The target is the ChlI/MoxR AAA lid domain-containing protein from Bacteria.

Target sequence: MVLRYALSLVRTSRLKGSDAPEFVSKWVQYGASVRAAQYLILGGKARALTQGRYHVSFDDIRALARPVLRHRVLLNFHAESEGITSDQVVDQLVEAVPVPASQM

Starting minibinder sequence: QEEKIIQLILLIAGYMPMEVAQDLVSFMHEDLLKLRAKAPKMGDKKLAKKLAKLALKAAKEFFADDPKKVKRIKKAAKKGSKKFLKEQQ

Predicted complex (target, then binder):
């Protein structure tokens, strides 16, 4: 489930056209690659382990979104001219992508 | 401080295959927990050196049958630590 969530963050950053969130269409030149999802999972695992947990949670993936995606989402000149940062776009990605249904 | 440990791990992982990084992090579980407890009292340089040492320790213990992999992890820990310290400036 957390892998699917990480992949959804990455995939959403890459959307084009009418299926893309407005902020992605407006500000993102190149979205993150699948390698970024691998780093989200690794970072999430590291976070869980440093906190004494054995399972990666959706919160772990969300906490790693900024540091992992900051340098992997390339913004266009429109974003630069408006002073939009990668972190701001990453925050909107987290807000736009629902967590998958619980595995309960 | 926890965030810096994770940042260090991700930078070090950038210099090795992902599957190696995932195994290495799993092997370091107890050491990472202990490091998290001590990290508030550490500066960036000391933290980077300690994490690099722990990564090499785990590599020697769990990849003993693959000296080339141990060498790669040592090199990755050195490179990732240098990059981490540069980013803190």
């Amino acid at each position: 489930m957390v892998l699917r969530y990480a992949l959804s963050l990455v995939r959403t950053s890459r959307l084009k056209g009418s299926d893309a969130p407005e902020f992605v269409s407006k500000w993102v030149q190149y979205g993150a690659s699948v390698r970024a999802a691998q780093y989200l999972i690794l970072g999430g695992k590291a976070r869980a382990l440093t906190q004494g947990r054995y399972h990666v949670s959706f919160d772990d993936i969300r906490a790693l979104a900024r540091p992992v995606l900051r340098h992997r989402v390339l913004l266009n000149f429109h974003a630069e001219s408006e002073g939009i940062t990668s972190d701001q776009v990453v925050d909107q990605l987290v807000e736009a992508v629902p967590v998958p249904a619980s595995q309960m | 401080q926890e965030e810096k440990i994770i940042q260090l791990i991700l930078l070090i992982a950038g210099y090795m295959p992902m599957e190696v990084a995932q195994d290495l992090v799993s092997f370091m579980h107890e050491d990472l927990l202990k490091l998290r407890a001590k990290a508030p009292k550490m500066g960036d340089k000391k933290l980077a050196k300690k994490l690099a040492k722990l990564a090499l320790k785990a590599a020697k213990e769990f990849f003993a049958d693959d000296p080339k992999k141990v060498k790669r992890i040592k090199k990755a820990a050195k490179k990732g630590s240098k990059k981490f310290l540069k980013e803190q400036q």

All structures and binding outcomes here were computed, not measured.

## Mutant 1: L56I

Binder L56, in helix 4, had no steady contact with the target. With L56I, the predicted complex stayed about as strong as that of the parent (the best design so far, here the starting one). I56 was also out of contact, which probably explains the indifference. The change was not kept.

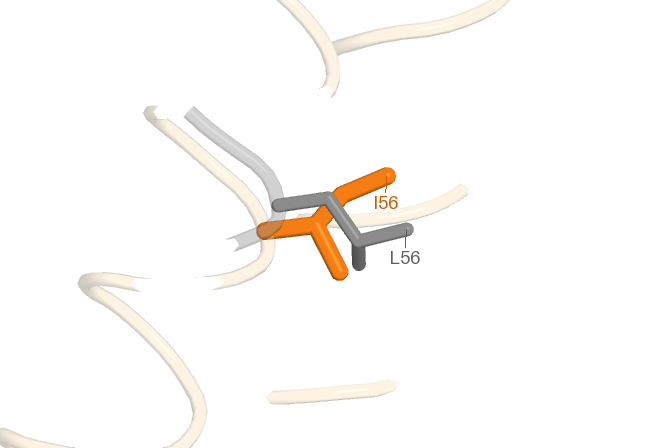
L56I, with no target residue near enough to draw; close-ups show old side chains in gray, new ones in orange and target residues in blue. Only one of the repeated predictions is pictured each time, with dashes for its possible hydrogen bonds; the description keeps to bonds found in a majority of the models.

## Mutant 2: L33F, R36S

In binder helix 3, L33 grazed target L49 through G52, while R36 rested on T50 and hydrogen-bonded to its backbone. Predicted affinity was essentially unaltered, and the parent stayed. F33 settled against Q51 and G52, and binder L32 gained contact with L49. S36 preserved both interactions with T50, suggesting that they did not require a long, charged side chain.

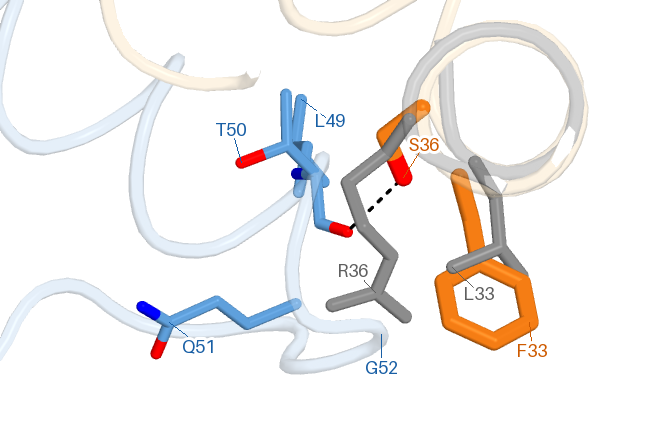
L33F and R36S beside target L49, T50, Q51 and G52.

## Mutant 3: E2Q, L10N, H29D

In binder helix 1, E2 hydrogen-bonded to target Q51 and L10 lay against L42; H29, in a loop, leaned on L49 and Y54. Following these changes, the binder was predicted to bind far less tightly, and they were dropped. No reliable binding mode emerged. Putting polar groups against greasy surfaces at positions 10 and 29 may have been costly, but no single change could be blamed.

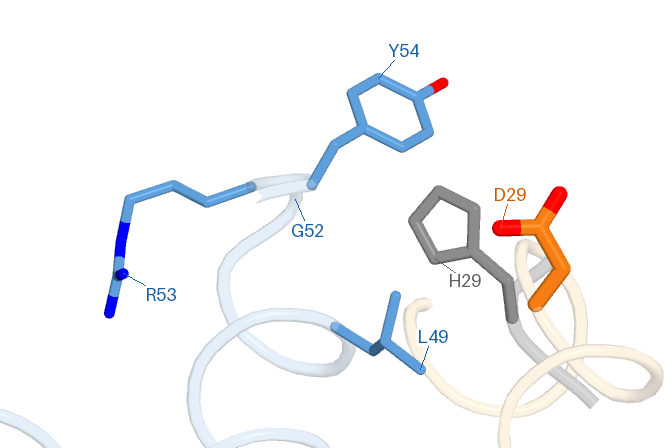
H29D, overlaid on the parent's pose, near target L49, G52, R53 and Y54.

## Mutant 4: H29I

This mutant changed only binder H29, the loop residue against target L49 and Y54. Predicted binding went down sharply, and the parent was retained. The model could not place the binder with confidence. Isoleucine might seem a natural partner for leucine and tyrosine, but its branching close to the backbone may have fitted this loop poorly.

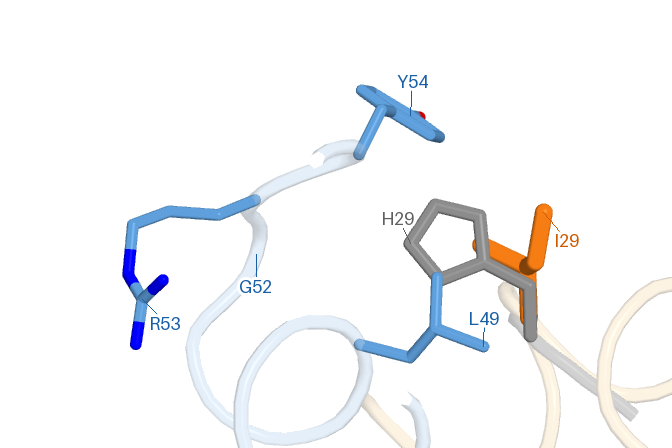
H29I near target L49, G52, R53 and Y54.

## Mutant 5: G14E

Binder G14, in helix 1, only brushed target Y39. With G14E, the modelled complex held about as well as before, so the parent stayed. The glutamate lay against Y39, but the added contact apparently brought little benefit.

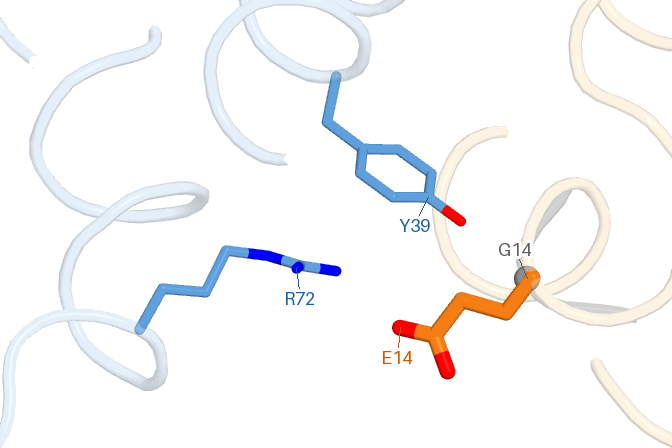
G14E near target Y39 and R72.

## Mutant 6: H29G

Binder H29, still resting on target L49 and Y54, lost its side chain here. Predicted affinity improved, and this mutant became the parent. G29 hardly reached L49, but binder L32 now packed on L49, and L33 on Q51 and G52. A small, flexible loop residue may have let helix 3 settle against the target, which isoleucine would not have allowed.

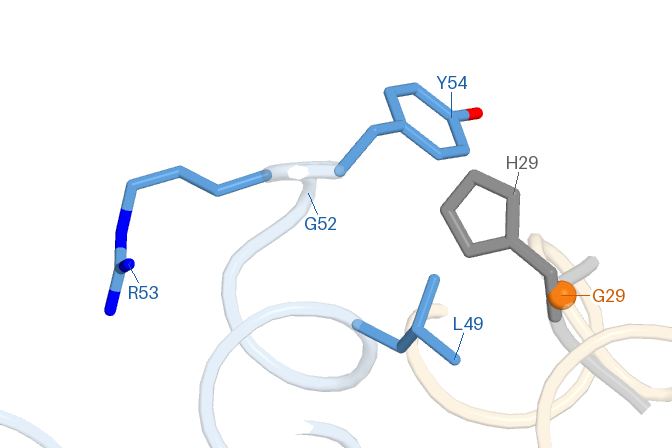
H29G near target L49, G52, R53 and Y54.

## Mutant 7: E2M, Q22R

In the new parent, binder E2 formed a salt bridge with target R47 and a hydrogen bond with Q51. Q22, in helix 2, lay on L42 and hydrogen-bonded to K45. Following both changes, the binder was expected to bind about as tightly as the parent, which was retained.

M2 lay on target L64 and P67, while R22 only skimmed L42. Binder I5 and L10 gained contact with T50 and G43 respectively, and V25 lost K45. New packing may have offset the missing polar bonds.

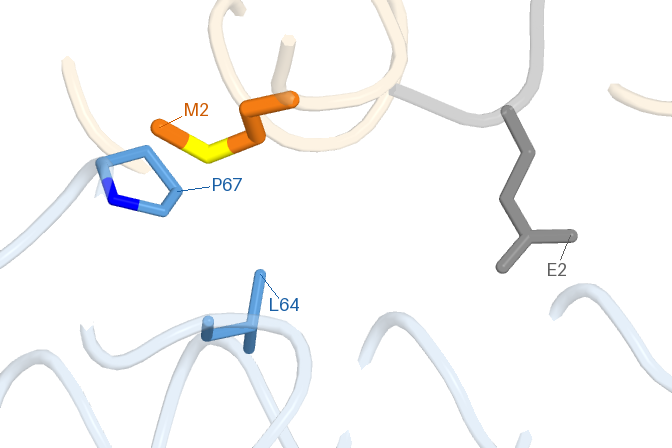
E2M near target L64 and P67, with the parent overlaid on the new pose.

## Mutant 8: I5V, I6E, L32P

In binder helix 1, I5 grazed target T50, and I6 packed against A46, R47 and L64; L32, in helix 3, covered L49. Predicted binding dropped steeply, and the changes were discarded. No trustworthy pose was found. Glutamate may have buried a charge in a largely nonpolar spot, and proline may have disrupted helix 3, but their effects were not separated.

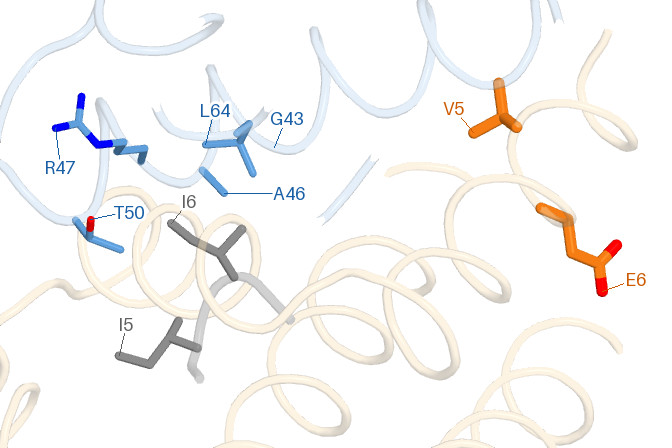
I6E and I5V, overlaid on the parent's pose, near target G43, A46, R47, T50 and L64.

## Mutant 9: E2A, I6V, Q22N

Three binder side chains were shortened: E2, which bonded to target R47 and Q51; I6, on A46, R47 and L64; and Q22, on L42 and K45. The predicted complex remained about as strong, and the parent stayed.

A2 and N22 made only glancing contacts, while V6 sat on G43, A46 and R47. Binder I5 again gained T50, and L10 gained G43. The salt bridge seemed dispensable, perhaps because helix 1 compensated with closer packing.

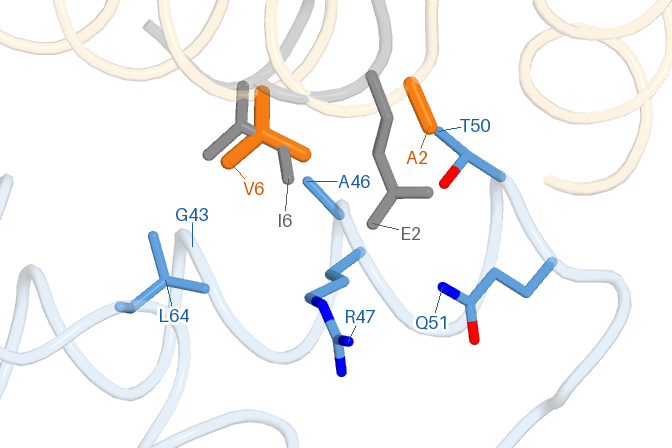
I6V and E2A near target G43, A46, R47, T50, Q51 and L64.

## Mutant 10: K71R

Binder K71, in helix 5, made no lasting contact with the target. Predicted affinity for K71R was about the same, and it was not adopted. Arginine kept the charge and likewise stayed off the interface, so little effect would be expected.

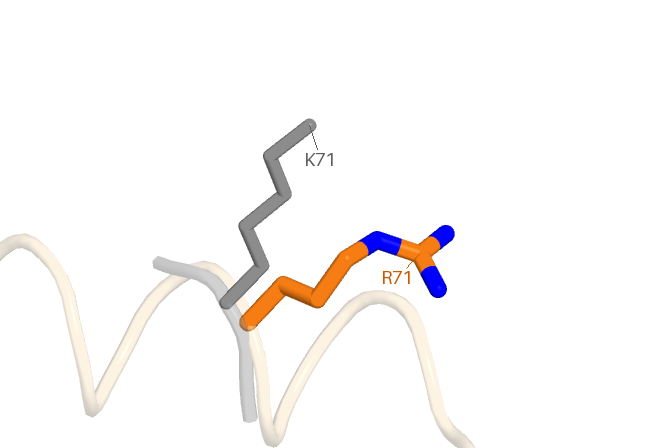
K71R, with no target residue close enough to show.

## Mutant 11: E2K

This change reversed the charge of binder E2, the partner of target R47 and Q51. Following E2K, the binder was predicted to bind much more weakly, and the parent was kept. K2 found no stable contact. Since methionine and alanine had been tolerated here alongside other changes, repulsion from R47 was a likelier cause than loss of the salt bridge alone.

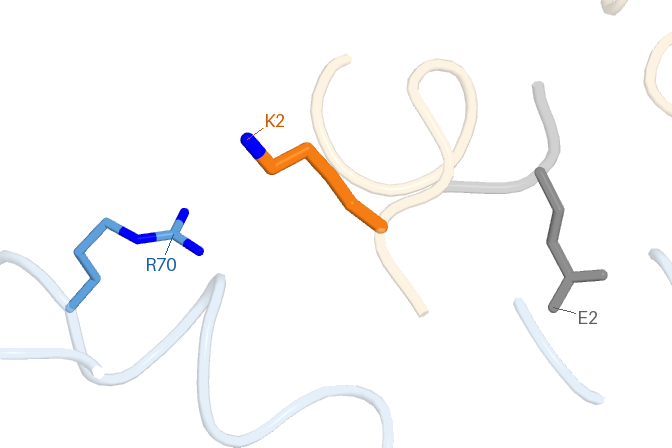
E2K near target R70, with the parent overlaid on the new pose.

## Mutant 12: Q22Y, R36I

Binder Q22 touched target L42 and hydrogen-bonded to K45, while R36 rested on T50. Computed binding fell a long way, and neither change was kept. The binder had no dependable placement. A rigid ring at 22 may have crowded the target helix where flexible arginine and small asparagine had not, though R36I could also have been responsible.

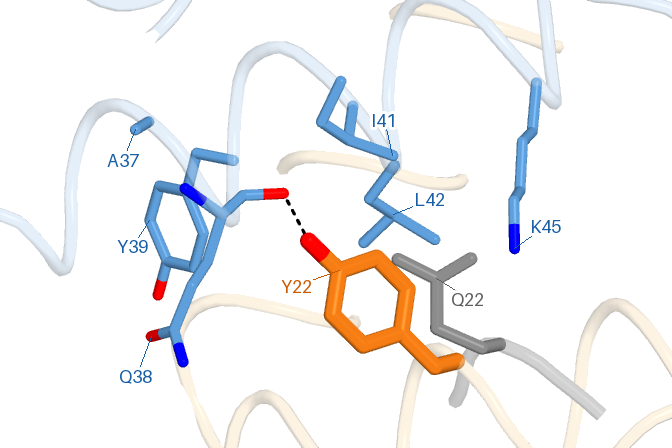
Q22Y near target Q38, Y39, I41, L42 and K45.

## Mutant 13: L10Y, S26A

Binder L10 packed against target L42, and S26, in helix 2, lightly touched K45 and L49. Owing to this pair of changes, the predicted complex weakened greatly, so the parent stayed. With no reliable pose, contacts could not explain the result. The tyrosine hydroxyl may have lacked a partner in nonpolar surroundings, but an effect of S26A was not excluded.

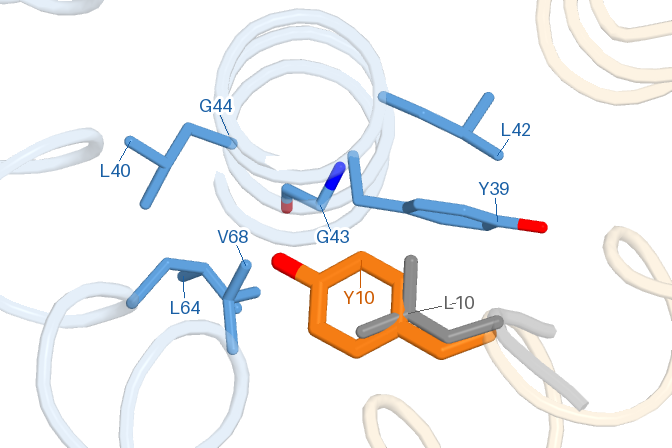
L10Y, overlaid on the parent's pose, near target Y39, L42, G43, L64 and V68.

## Mutant 14: L10K

Binder L10, lying against target L42, was changed on its own. Predicted affinity was severely compromised, and L10K was dropped. No convincing complex was modelled. Lysine would have pointed toward a mostly hydrophobic patch, where shedding the water around its charge was probably too costly.

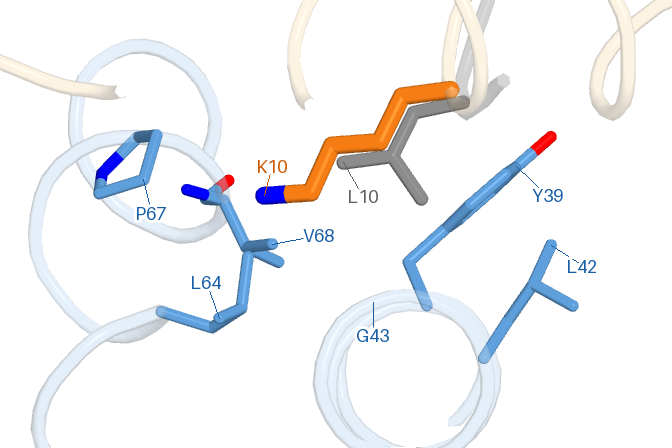
L10K, overlaid on the parent's pose, near target Y39, L42, G43, L64, P67 and V68.

## Mutant 15: G14E, Q22N, L33K

Binder G14 brushed target Y39, Q22 contacted L42 and K45, and L33 lay across T50, Q51 and G52. Following these changes, the binder was predicted to bind more tightly, and all three passed into the new parent.

N22 hydrogen-bonded to K45, with a backbone hydrogen bond as well. E14 only grazed Y39, and K33 rested on G52. The extra bonding to K45 may have helped, but neither Q22N nor L33K was tested alone, and G14E by itself had made little difference in the starting design.

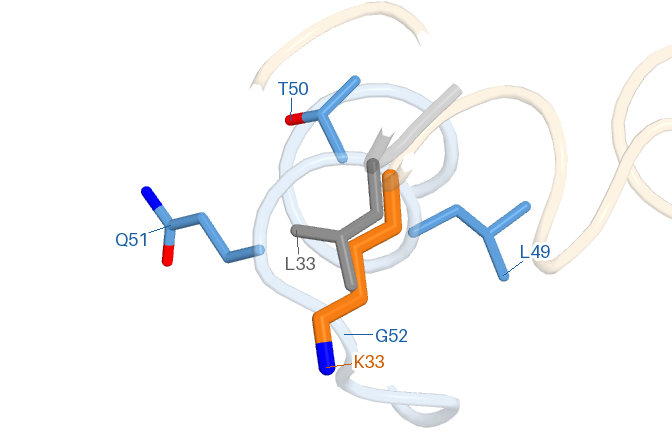
L33K beside target L49, T50, Q51 and G52.

## Mutant 16: I6V

Binder I6 sat against target A46 and R47 in this parent. With I6V, predicted binding stayed put, and isoleucine was retained. V6 kept those contacts and added G43, while binder I5 reached T50 and L10 reached G43. Closer packing may simply have made up for the smaller side chain.

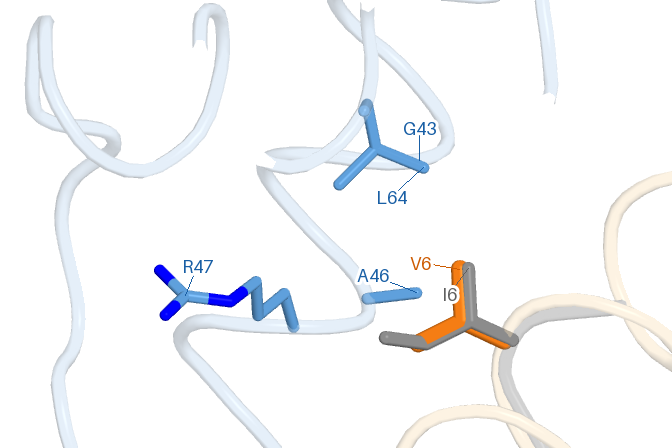
I6V near target G43, A46, R47 and L64.

## Mutant 17: L10W, I12M

In binder helix 1, L10 touched target L42, whereas I12 had no steady target contact. Owing to these changes, the predicted complex strengthened, and the mutant became the parent.

W10 spread across target Y39, G43, L64, P67 and V68 and hydrogen-bonded to the Y39 backbone. Binder E2 gained a hydrogen bond to T50 and I5 packed there too, while I6 and I9 lost A46. M12 stayed off the interface, so tryptophan was the likelier contributor, although it was not tested alone. Its broad ring could cover the hydrophobic patch while satisfying its own NH, a fit that asparagine, lysine and tyrosine may have been unable to achieve.

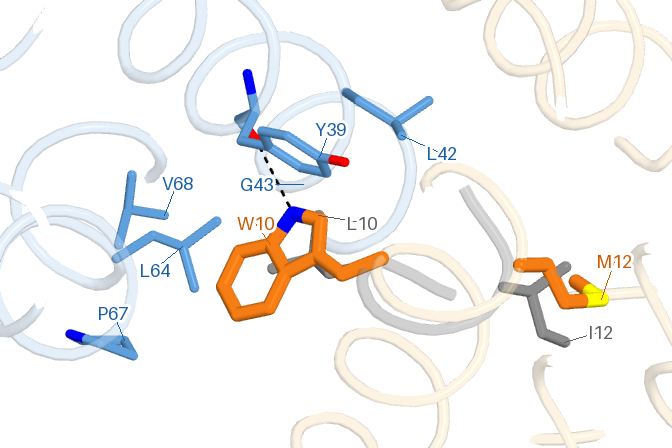
L10W and I12M, with target Y39, L42, G43, L64, P67 and V68.

## Mutant 18: I6V, M16I, Q88N

Binder I6 now leaned on target R47, while M16 in a loop and Q88 in helix 5 had no steady target contact. Predicted affinity was about unaltered, and the parent stayed. V6 again touched G43, A46 and R47, and binder N22 traded its hydrogen bond to K45 for a backbone one. I16 and N88 remained out of contact, and valine appeared once more to be an even exchange.

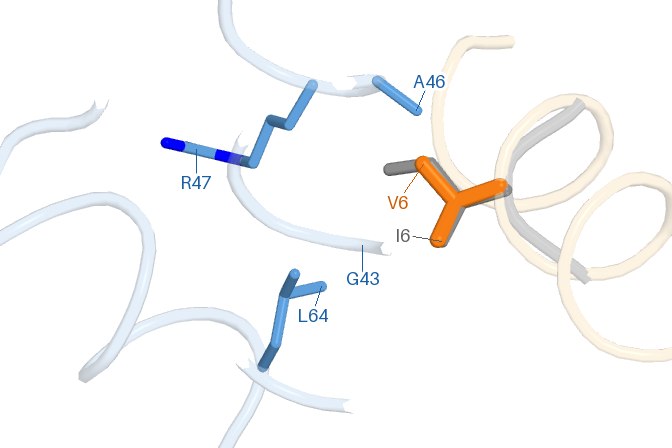
I6V alongside target G43, A46, R47 and L64.

## The best design

Mutant 17 was the best overall, carrying L10W, I12M, G14E, Q22N, H29G and L33K. It had a confidently modelled interface and was predicted to bind far better than the starting design.

Final sequence: QEEKIIQLIWLMAEYMPMEVANDLVSFMGEDLKKLRAKAPKMGDKKLAKKLAKLALKAAKEFFADDPKKVKRIKKAAKKGSKKFLKEQQ

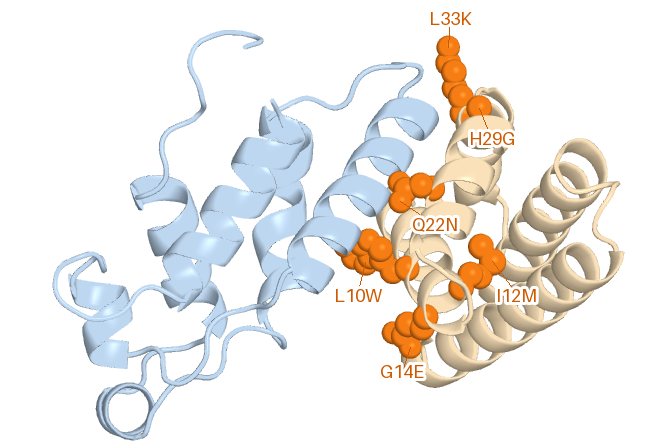
The whole final complex, with the target pale blue, the binder pale orange and side chains that differ from the start as orange spheres.

## What the target wants

The predictions favored nonpolar coverage of the target helix running from Q38 to Q51. Binder I9, M18, A21 and V25 gathered around target L42, I5 and L32 covered T50 and L49, and isoleucine or valine at 6 lay on R47. Tryptophan at 10 extended the interface to L64, P67 and V68.

Elsewhere, the models favored glycine at binder position 29, and small polar residues, N22 and S26, hydrogen-bonded to target K45. Glutamate at 2 paired with R47, though neutral replacements were tolerated in combination. Positions 33 and 36, near T50 and G52, accepted varied side chains, and conservative changes away from the interface did little.

The predictions argued most clearly against lysine at binder positions 2 or 10 and isoleucine at 29. Asparagine or tyrosine at 10, glutamate at 6, tyrosine at 22, aspartate at 29, proline at 32 and isoleucine at 36 also deserve caution, though each was seen only together with other changes.